# Mutating a minibinder against a Vibrio response regulator

The target was a response regulator transcription factor from Vibrio.

Target sequence: MDEIAVVLIGYDYINDQLYNHLLSAMTLNLNLVIYNVPLDLCTEEIAPWVCLKGILYEDAPVEHLIRCVESVANGNLWLPRELMASMLNQLKPYALSSQHGLEELTKREKQILDRLVCGRSNLQIANELFVAESTVKTHIYKLYKKINVNCRREAIRFVRQHGDVEVQL

Starting minibinder: GLSEEEKKKLEKRVKKFMKLILRNGKKMYKEEADEEDKDYVEEYFDKKIERVDKIPLSEEEIKRFAKAFGFSLNN

Folding the sequences together gives this model.
């Protein structure tokens, strides 16, 4: 029966000496959970420790601590959204790059994207563009791949970050 | 540089950690996704996870990922 050790350390007990010891222990493959982390801490500033498998904020209920330890013991991560997004971004050139370069959106894909940004549902888009809802879903999948996003929220963020998404022919 | 055995060992660890990141990213994005997008999110990440072992990584890329992930170059 394989055992997975989980080490729990309170954030208030971490200091420069302990931090340096944790860095040297990175070669030991530890399963570390830091708990009682301040809500205002920028987790992206926490070094990407390979042994750091879990982060629990100071307002986490005890039930979350138990689930976190169980999840980490099973080989999973329990990390904040921002840190997970950062780690995924480091993988994007390799995990997403079976294709080079972004492809241009078709006119239909642009029309759909514009309506997504305005908060339209797939059915509303279908009705407005006079197509079947299944056709809208197919176009949405294609445009997600072309602009390299994983979901609607990311597609909206993409448009906001890049400003003008114009219809061109 | 690394011996062939060291390179294979390190590459395996790097790819294992890549898959761990992708699996947990799938859970996070699937929980946040609108119902309309959940199937897409699951399929997207599952396809990426499936392809990880086939990603061609140079020795330099393996070392870069190992450093970024905090792995030892020796086991």
């Amino acid at each position: 029966m394989d055992e997975i050790a989980v080490v729990l350390i309170g954030y208030d007990y971490i200091n420069d000496q302990l931090y340096n010891h944790l860095l040297s222990a990175m070669t030991l493959n530890l399963n570390l959970v830091i708990y009682n982390v301040p809500l205002d801490l920028c987790t992206e500033e926490i070094a990407p420790w390979v042994c750091l498998k879990g982060i629990l904020y100071e307002d986490a209920p005890v039930e979350h601590l138990i689930r976190c330890v169980e999840s980490v013991a099973n080989g999973n991560l329990w990390l904040p959204r921002e840190l997970m997004a950062s780690m995924l971004n480091q993988l994007k050139p390799y995990a997403l790059s079976s294709q080079h370069g972004l492809e241009e959106l078709t006119k239909r894909e642009k029309q759909i994207l514009d309506r997504l940004v305005c908060g339209r549902s797939n059915l509303q888009i279908a009705n407005e563009l006079f197509v079947a809802e299944s056709t809208v879903k197919t176009h949405i999948y294609k445009l997600y791949k072309k602009i390299n996003v994983n979901c609607r929220r990311e597609a909206i963020r993409f448009v906001r970050q890049h400003g003008d998404v114009e219809v061109q022919l | 540089g690394l011996s062939e055995e060291e390179k294979k060992k390190l590459e395996k660890r790097v790819k294992k950690f890549m898959k761990l990141i992708l699996r947990n990213g799938k859970k996070m994005y699937k929980e946040e996704a609108d119902e309309e997008d959940k199937d897409y999110v699951e399929e997207y990440f599952d396809k990426k996870i499936e392809r990880v072992d086939k990603i061609p990584l140079s020795e330099e890329e393996i070392k870069r990922f190992a450093k970024a992930f905090g792995f030892s170059l020796n086991n």

All structures and binding changes here were computational predictions, with nothing measured at the bench.

## p.Phe17Gln/p.Glu59Asp/p.Phe69Leu/p.Ser72Ala

Once these mutations were introduced, the predicted interaction stayed about as strong, so the starting design remained the baseline. In a shifted pose, binder position 17 left target Met87 and hydrogen-bonded to Lys53 and nearby backbone. Binder Leu69 packed against target Trp49, where Phe69 had made a backbone hydrogen bond with target Val50. Gains and losses may have cancelled, while binder positions 59 and 72 stayed outside the interface.

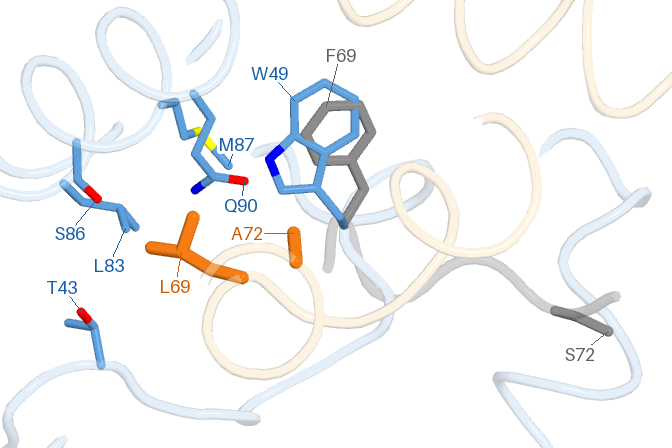
The p.Phe69Leu/p.Ser72Ala sites with target Trp49, Met87 and Gln90, showing old side chains in gray, new ones in orange and target residues in blue. Only one of the repeated predictions is pictured each time, with dashes for its possible hydrogen bonds; the discussion ignores those that don't recur across predictions.

## p.Phe17Ile/p.Leu22Ile/p.Val41Trp/p.Phe69Ile

This candidate's predicted affinity was far lower than the baseline's. Binder Phe17 and Leu22 had rested against target Met87 and Leu91, but the mutant could not be placed reliably, leaving no new contacts to explain the drop.

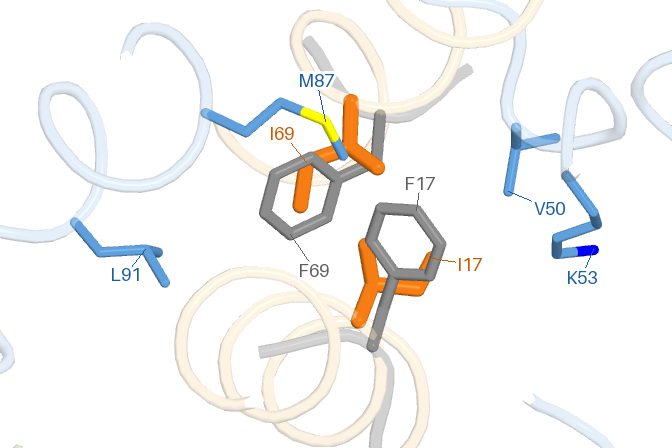
The p.Phe17Ile/p.Phe69Ile sites with target Val50, Lys53, Met87 and Leu91.

## p.Ala68Pro

The binder with p.Ala68Pro was expected to bind more avidly and became the baseline. Ala68, in the loop before the binder's last helix, had only grazed target Pro48 and Gln90. Proline nestled against target Tyr19, Leu23 and Trp49 as the pose shifted. Its ring probably supplied nonpolar surface while restricting the loop's flexibility.

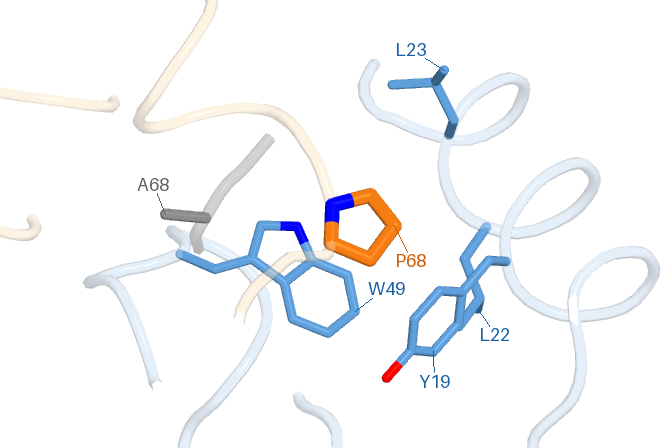
The p.Ala68Pro site with target Tyr19, Leu23 and Trp49.

## p.Asn24Glu/p.Tyr29Phe/p.Asp37Asn/p.Lys48Met

With these mutations introduced, computed affinity fell, and the baseline stood. The binder lost hydrogen bonds from Asn24 to the target's Leu77 backbone, from Tyr29 to target Glu154, and from Asp37 to target Tyr144 and the Arg152 backbone. Binder position 48 moved from target Leu96 to Ala95. The polar losses were a plausible cause, though none was isolated.

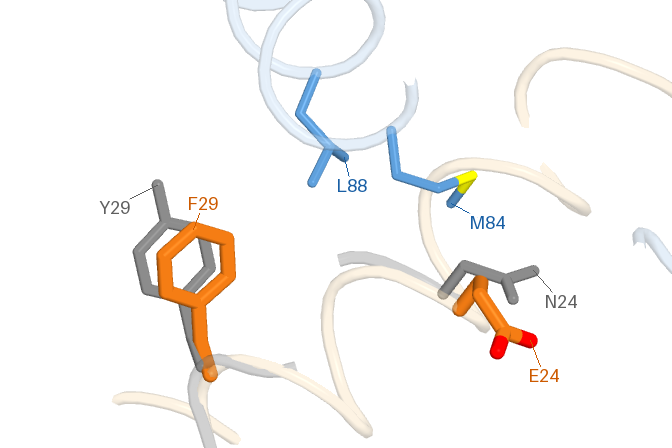
The p.Asn24Glu/p.Tyr29Phe sites with target Met84 and Leu88.

## p.Leu20Val/p.Lys67Tyr/p.Gly70Met/p.Phe71Trp

Once it carried this set, the binder was predicted to hold the target more loosely, and the set was dropped. Binder Phe71 had sat among hydrophobic target residues including Ile34, Leu41 and Ile46, whereas Trp71, like Met70, found no lasting partner. Binder Val20 kept target Leu77 but lost Lys53. New packing of binder Tyr67 against target Leu23 and Met26 apparently did not compensate.

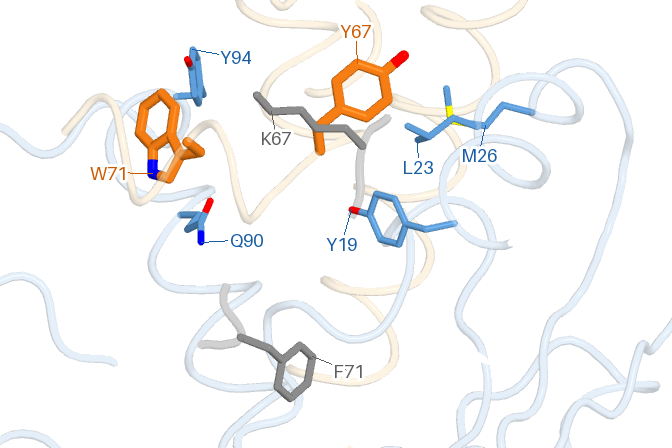
The p.Lys67Tyr/p.Phe71Trp sites with target Tyr19, Leu23 and Met26.

## p.Asn24Phe

Once p.Asn24Phe was introduced, the modelled interaction remained about as strong, leaving the baseline unchanged. This position on the binder's first helix gave up its hydrogen bond to the target's Leu77 backbone and laid a ring across Arg81, Met84 and Ala85. That looked like an even trade.

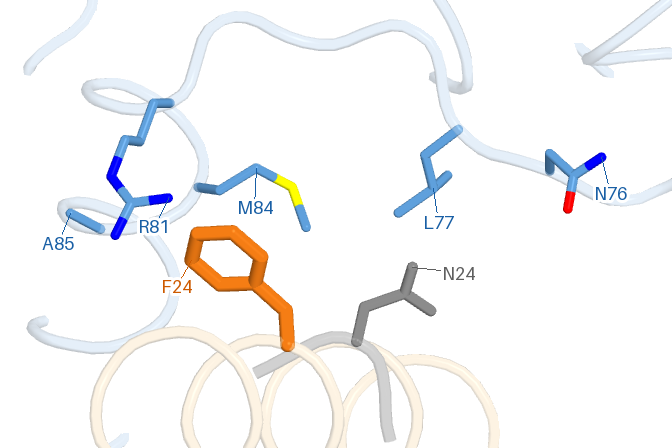
The p.Asn24Phe site with target Leu77, Arg81, Met84 and Ala85.

## p.Leu20Glu/p.Asn24Phe/p.Phe65Leu/p.Lys67Gln

Predicted affinity was higher for this candidate, which became the baseline. Binder Glu20 turned packing against target Lys53 into a salt bridge, and binder Phe24 repeated its earlier contacts. Binder Leu65 settled against target Tyr94, and binder Gln67 against target Leu23 and Pro48. The shifted pose also let binder Arg13 hydrogen-bond to the target backbone at Leu30 and Val50. The charge pairing may have helped, but its share could not be separated.

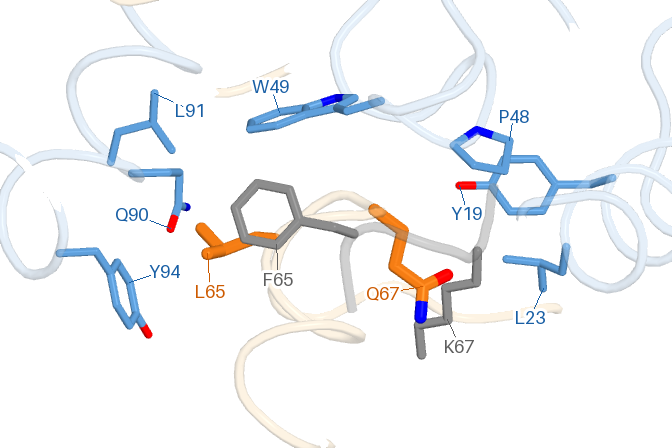
The p.Phe65Leu/p.Lys67Gln sites with target Leu23, Pro48 and Tyr94.

## p.Phe24Arg

The binder with p.Phe24Arg was expected to bind far less avidly, so phenylalanine stayed. Arginine kept contact with target Met84 but lost Arg81 and Ala85. Besides sacrificing packing, it probably put an unfavorable positive charge near target Arg81.

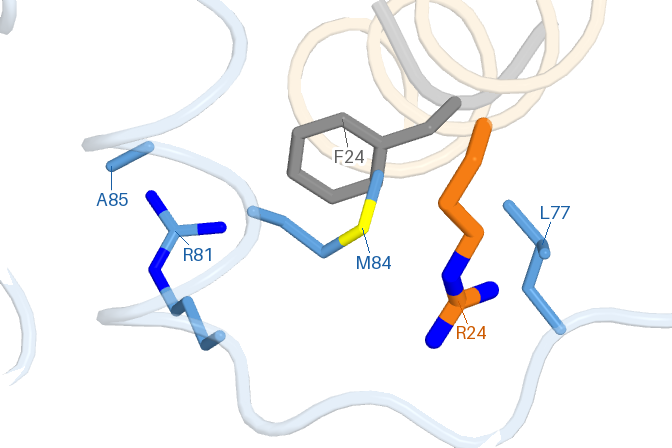
The p.Phe24Arg site with target Arg81, Met84 and Ala85.

## p.Phe71His

With p.Phe71His introduced, computed affinity rose, giving a new baseline. By this stage Phe71, in the binder's last helix, had no stable partner. Histidine packed against target Tyr19, and elsewhere binder Tyr29 gained a hydrogen bond to target Lys92. A smaller, more polar ring may have suited this spot better.

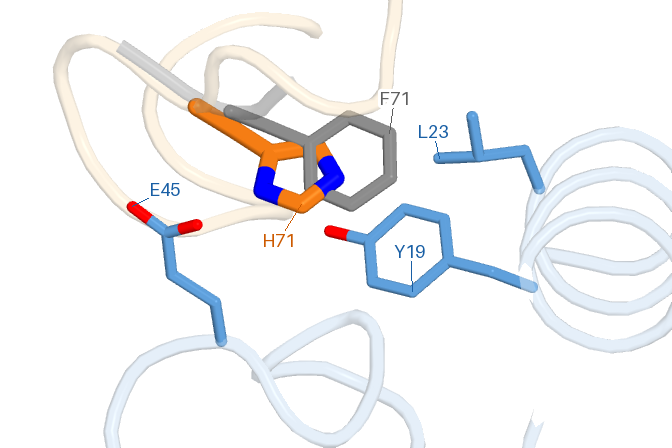
The p.Phe71His site with target Tyr19, Leu23 and Glu45.

## p.Phe24Ser

Once it carried p.Phe24Ser, the binder was predicted to bind more loosely, and the baseline was kept. Serine touched target Met84 but no longer reached Arg81 or Ala85. The penalty was milder than arginine's, consistent with losing packing without adding repulsion, although the baselines differed.

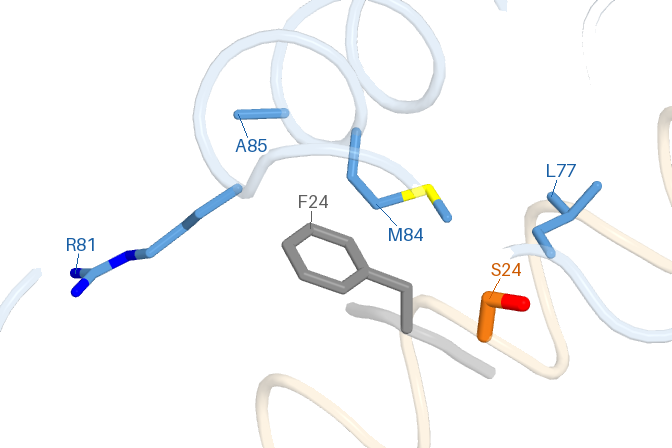
The p.Phe24Ser site with target Arg81, Met84 and Ala85.

## p.Arg13Tyr

Once p.Arg13Tyr was introduced, the predicted interaction weakened sharply, so arginine was retained. From the binder's first helix, Arg13 had hydrogen-bonded to the target backbone at Met26, Leu28, Leu30 and Val50. Tyrosine merely leaned against target Leu28 and Asn29. Arginine's guanidinium group can donate to several backbone carbonyls at once, and losing that network probably explained the drop.

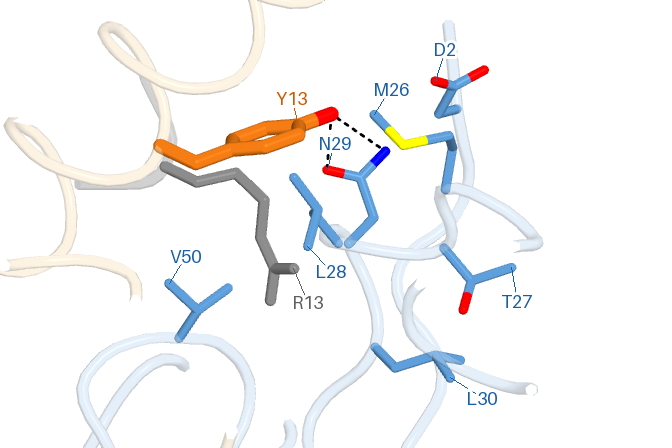
The p.Arg13Tyr site with target Met26, Leu28, Asn29, Leu30 and Val50.

## p.Glu20Lys/p.Val41Glu/p.Gln67Leu

This candidate's computed affinity was far lower than the baseline's, and it was discarded. No dependable pose emerged, so only the old contacts offered clues. Binder Lys20 would have faced target Lys53 with a like charge, and binder Leu67 could not have kept glutamine's hydrogen bond to target Tyr19.

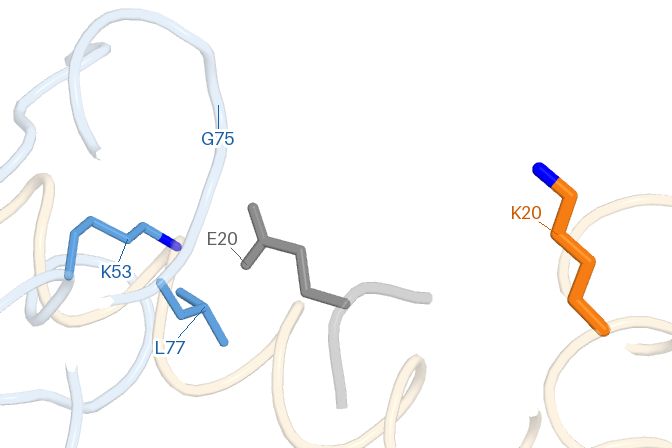
The p.Glu20Lys site with target Lys53, Gly75 and Leu77.

## p.Leu10Val/p.Lys48Gln/p.His71Tyr

The binder with these mutations was expected to bind much less avidly and went no further. Shortening binder Leu10 removed its contact with target Met26, while binder Gln48 only brushed target Leu96, where lysine had packed. The ring at binder position 71 moved from target Tyr19 to Glu45. Any of these changes could have contributed.

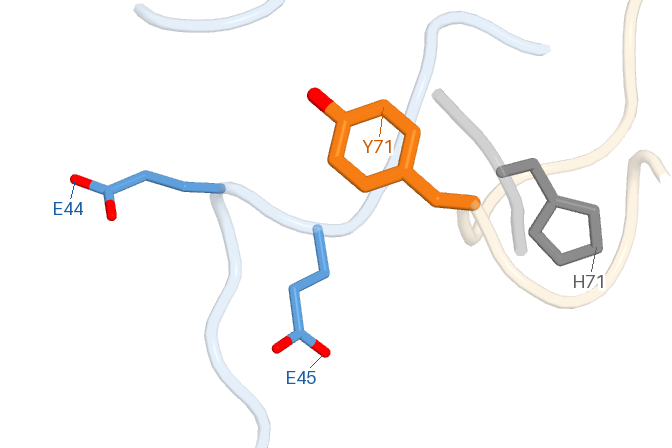
The p.His71Tyr site with target Glu44 and Glu45.

## p.Lys9Pro/p.Phe17Glu/p.Leu22Met

With this set introduced, predicted affinity fell steeply, and the baseline stood. Binder Glu17 gained a salt bridge to target Lys53 but lost phenylalanine's packing against Trp49 and Met87. Binder Met22 kept leucine's partners. Proline, lacking a backbone NH, may have disturbed the binder's first helix, where Arg13 lost its hydrogen bond to target Val50.

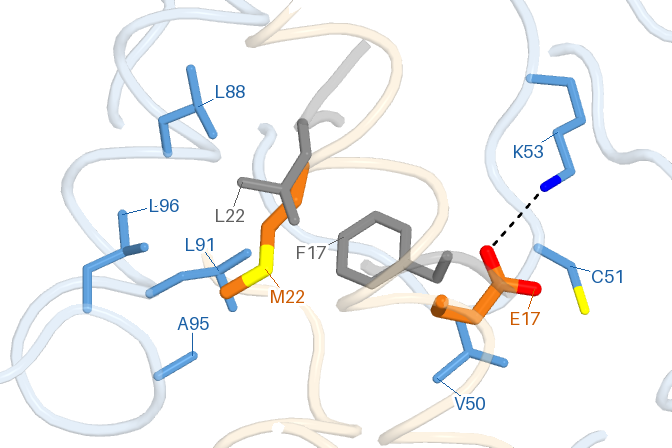
The p.Phe17Glu/p.Leu22Met sites with target Val50, Lys53, Ala95 and Leu96.

## p.Arg13Lys/p.Glu20Asp/p.Phe45Glu/p.Arg64Glu

Once it carried these mutations, the binder was predicted to bind far more loosely, and none was kept. Its placement was too uncertain for contacts to explain why. Lysine may have failed to reproduce binder Arg13's network, and aspartate may have fallen short of target Lys53. Binder Glu45 also put a charge where a ring had met target Leu96.

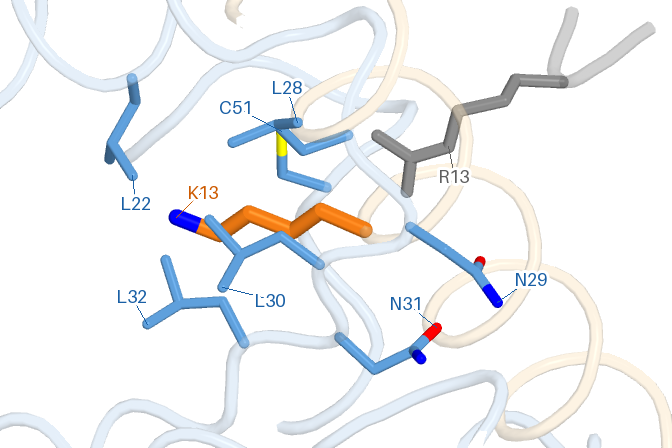
The p.Arg13Lys site with target Leu28, Asn29 and Leu30.

## p.Lys9Leu/p.Phe17Ile/p.Glu20Arg/p.Asp37Trp

Once this combination was introduced, the modelled interaction weakened greatly, leaving the baseline in place. In a shifted pose, binder position 20 exchanged its salt bridge with target Lys53 for a hydrogen bond to the Gly75 backbone, and binder Ile17 lost target Met87. Binder Trp37 lay against target Thr138 and Lys142, without aspartate's hydrogen bonds to Tyr144 and Arg152. The lost polar pairings probably contributed.

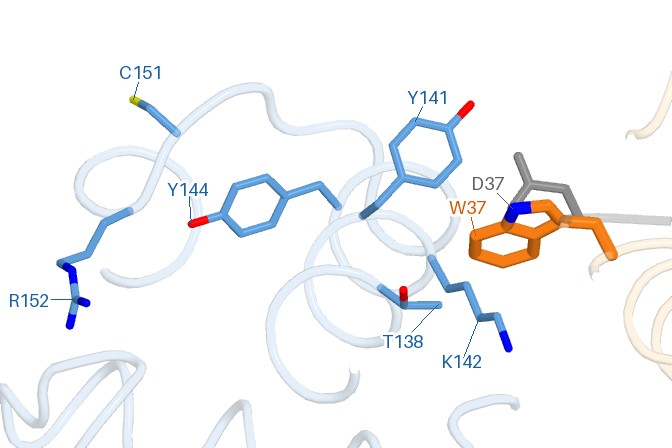
The p.Asp37Trp site with target Thr138, Lys142, Tyr144 and Arg152.

## p.Tyr44Phe/p.Lys47Glu/p.Ser72Ala

Predicted affinity was higher for this candidate, and it became the baseline. In the binder's second helix, Tyr44 had hydrogen-bonded to the target's Leu96 backbone. Without its hydroxyl, the ring lay along target Asn148, Val149 and Asn150, while binder Tyr40 gained contact with target Ile140. Binder Glu47 only skimmed target Lys145, and binder Ala72 had no lasting contact. Repacking around Phe44 therefore seemed a plausible explanation, though that mutation was never tested alone.

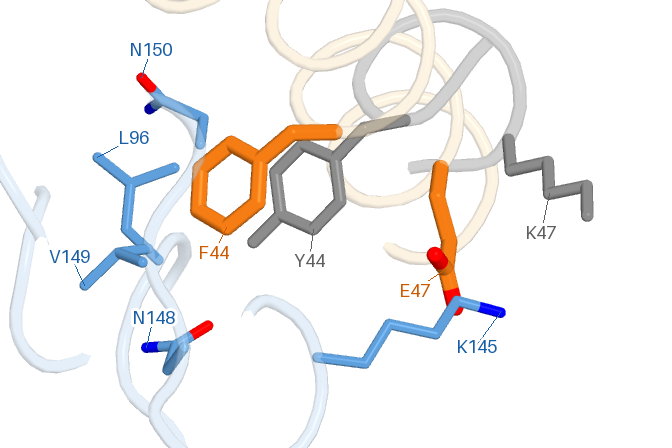
The p.Tyr44Phe/p.Lys47Glu sites with target Leu96, Lys145, Asn148, Val149 and Asn150.

## The resulting design and what the target wanted

That last candidate was the best overall, with a confidently modelled interface and far better predicted binding than the start. It carried p.Leu20Glu/p.Asn24Phe/p.Tyr44Phe/p.Lys47Glu/p.Phe65Leu/p.Lys67Gln/p.Ala68Pro/p.Phe71His/p.Ser72Ala.

Final sequence: GLSEEEKKKLEKRVKKFMKEILRFGKKMYKEEADEEDKDYVEEFFDEKIERVDKIPLSEEEIKRLAQPFGHALNN

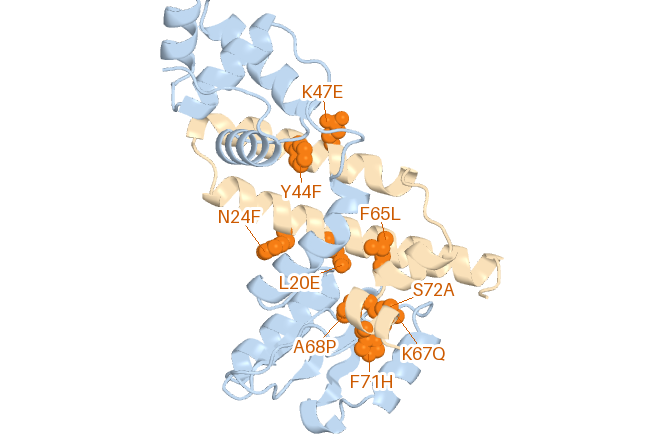
The whole final complex, with the target in pale blue, the binder in pale orange and side chains that differ from the start as orange spheres.

The clearest preferences came from single mutations. The predictions favored binder Arg13 for hydrogen bonding to the target backbone around Leu28 and Val50, binder Pro68 beside target Trp49, and binder His71 against target Tyr19. At binder position 24, phenylalanine across target Arg81, Met84 and Ala85 outperformed serine and arginine, although it had only matched the original asparagine.

Combined mutations and contacts gave softer support for glutamate at binder position 20, facing target Lys53, and aspartate at 37, facing the target's Arg152 backbone. Hydrophobic binder residues at 17, 18, 21 and 22 covered the target surface from Met87 to Leu96, though glutamine at 17 was tolerated in one combination. Aromatic binder residues at 40, 44 and 45 met target Tyr144, Asn150 and Leu96, respectively.

The predictions argued against disrupting the binder's Arg13 network or placing a positive charge at its position 24. Less certainly, they disfavored a positive charge at binder position 20, replacing its Asp37, shortening its Leu10 and putting proline inside its first helix.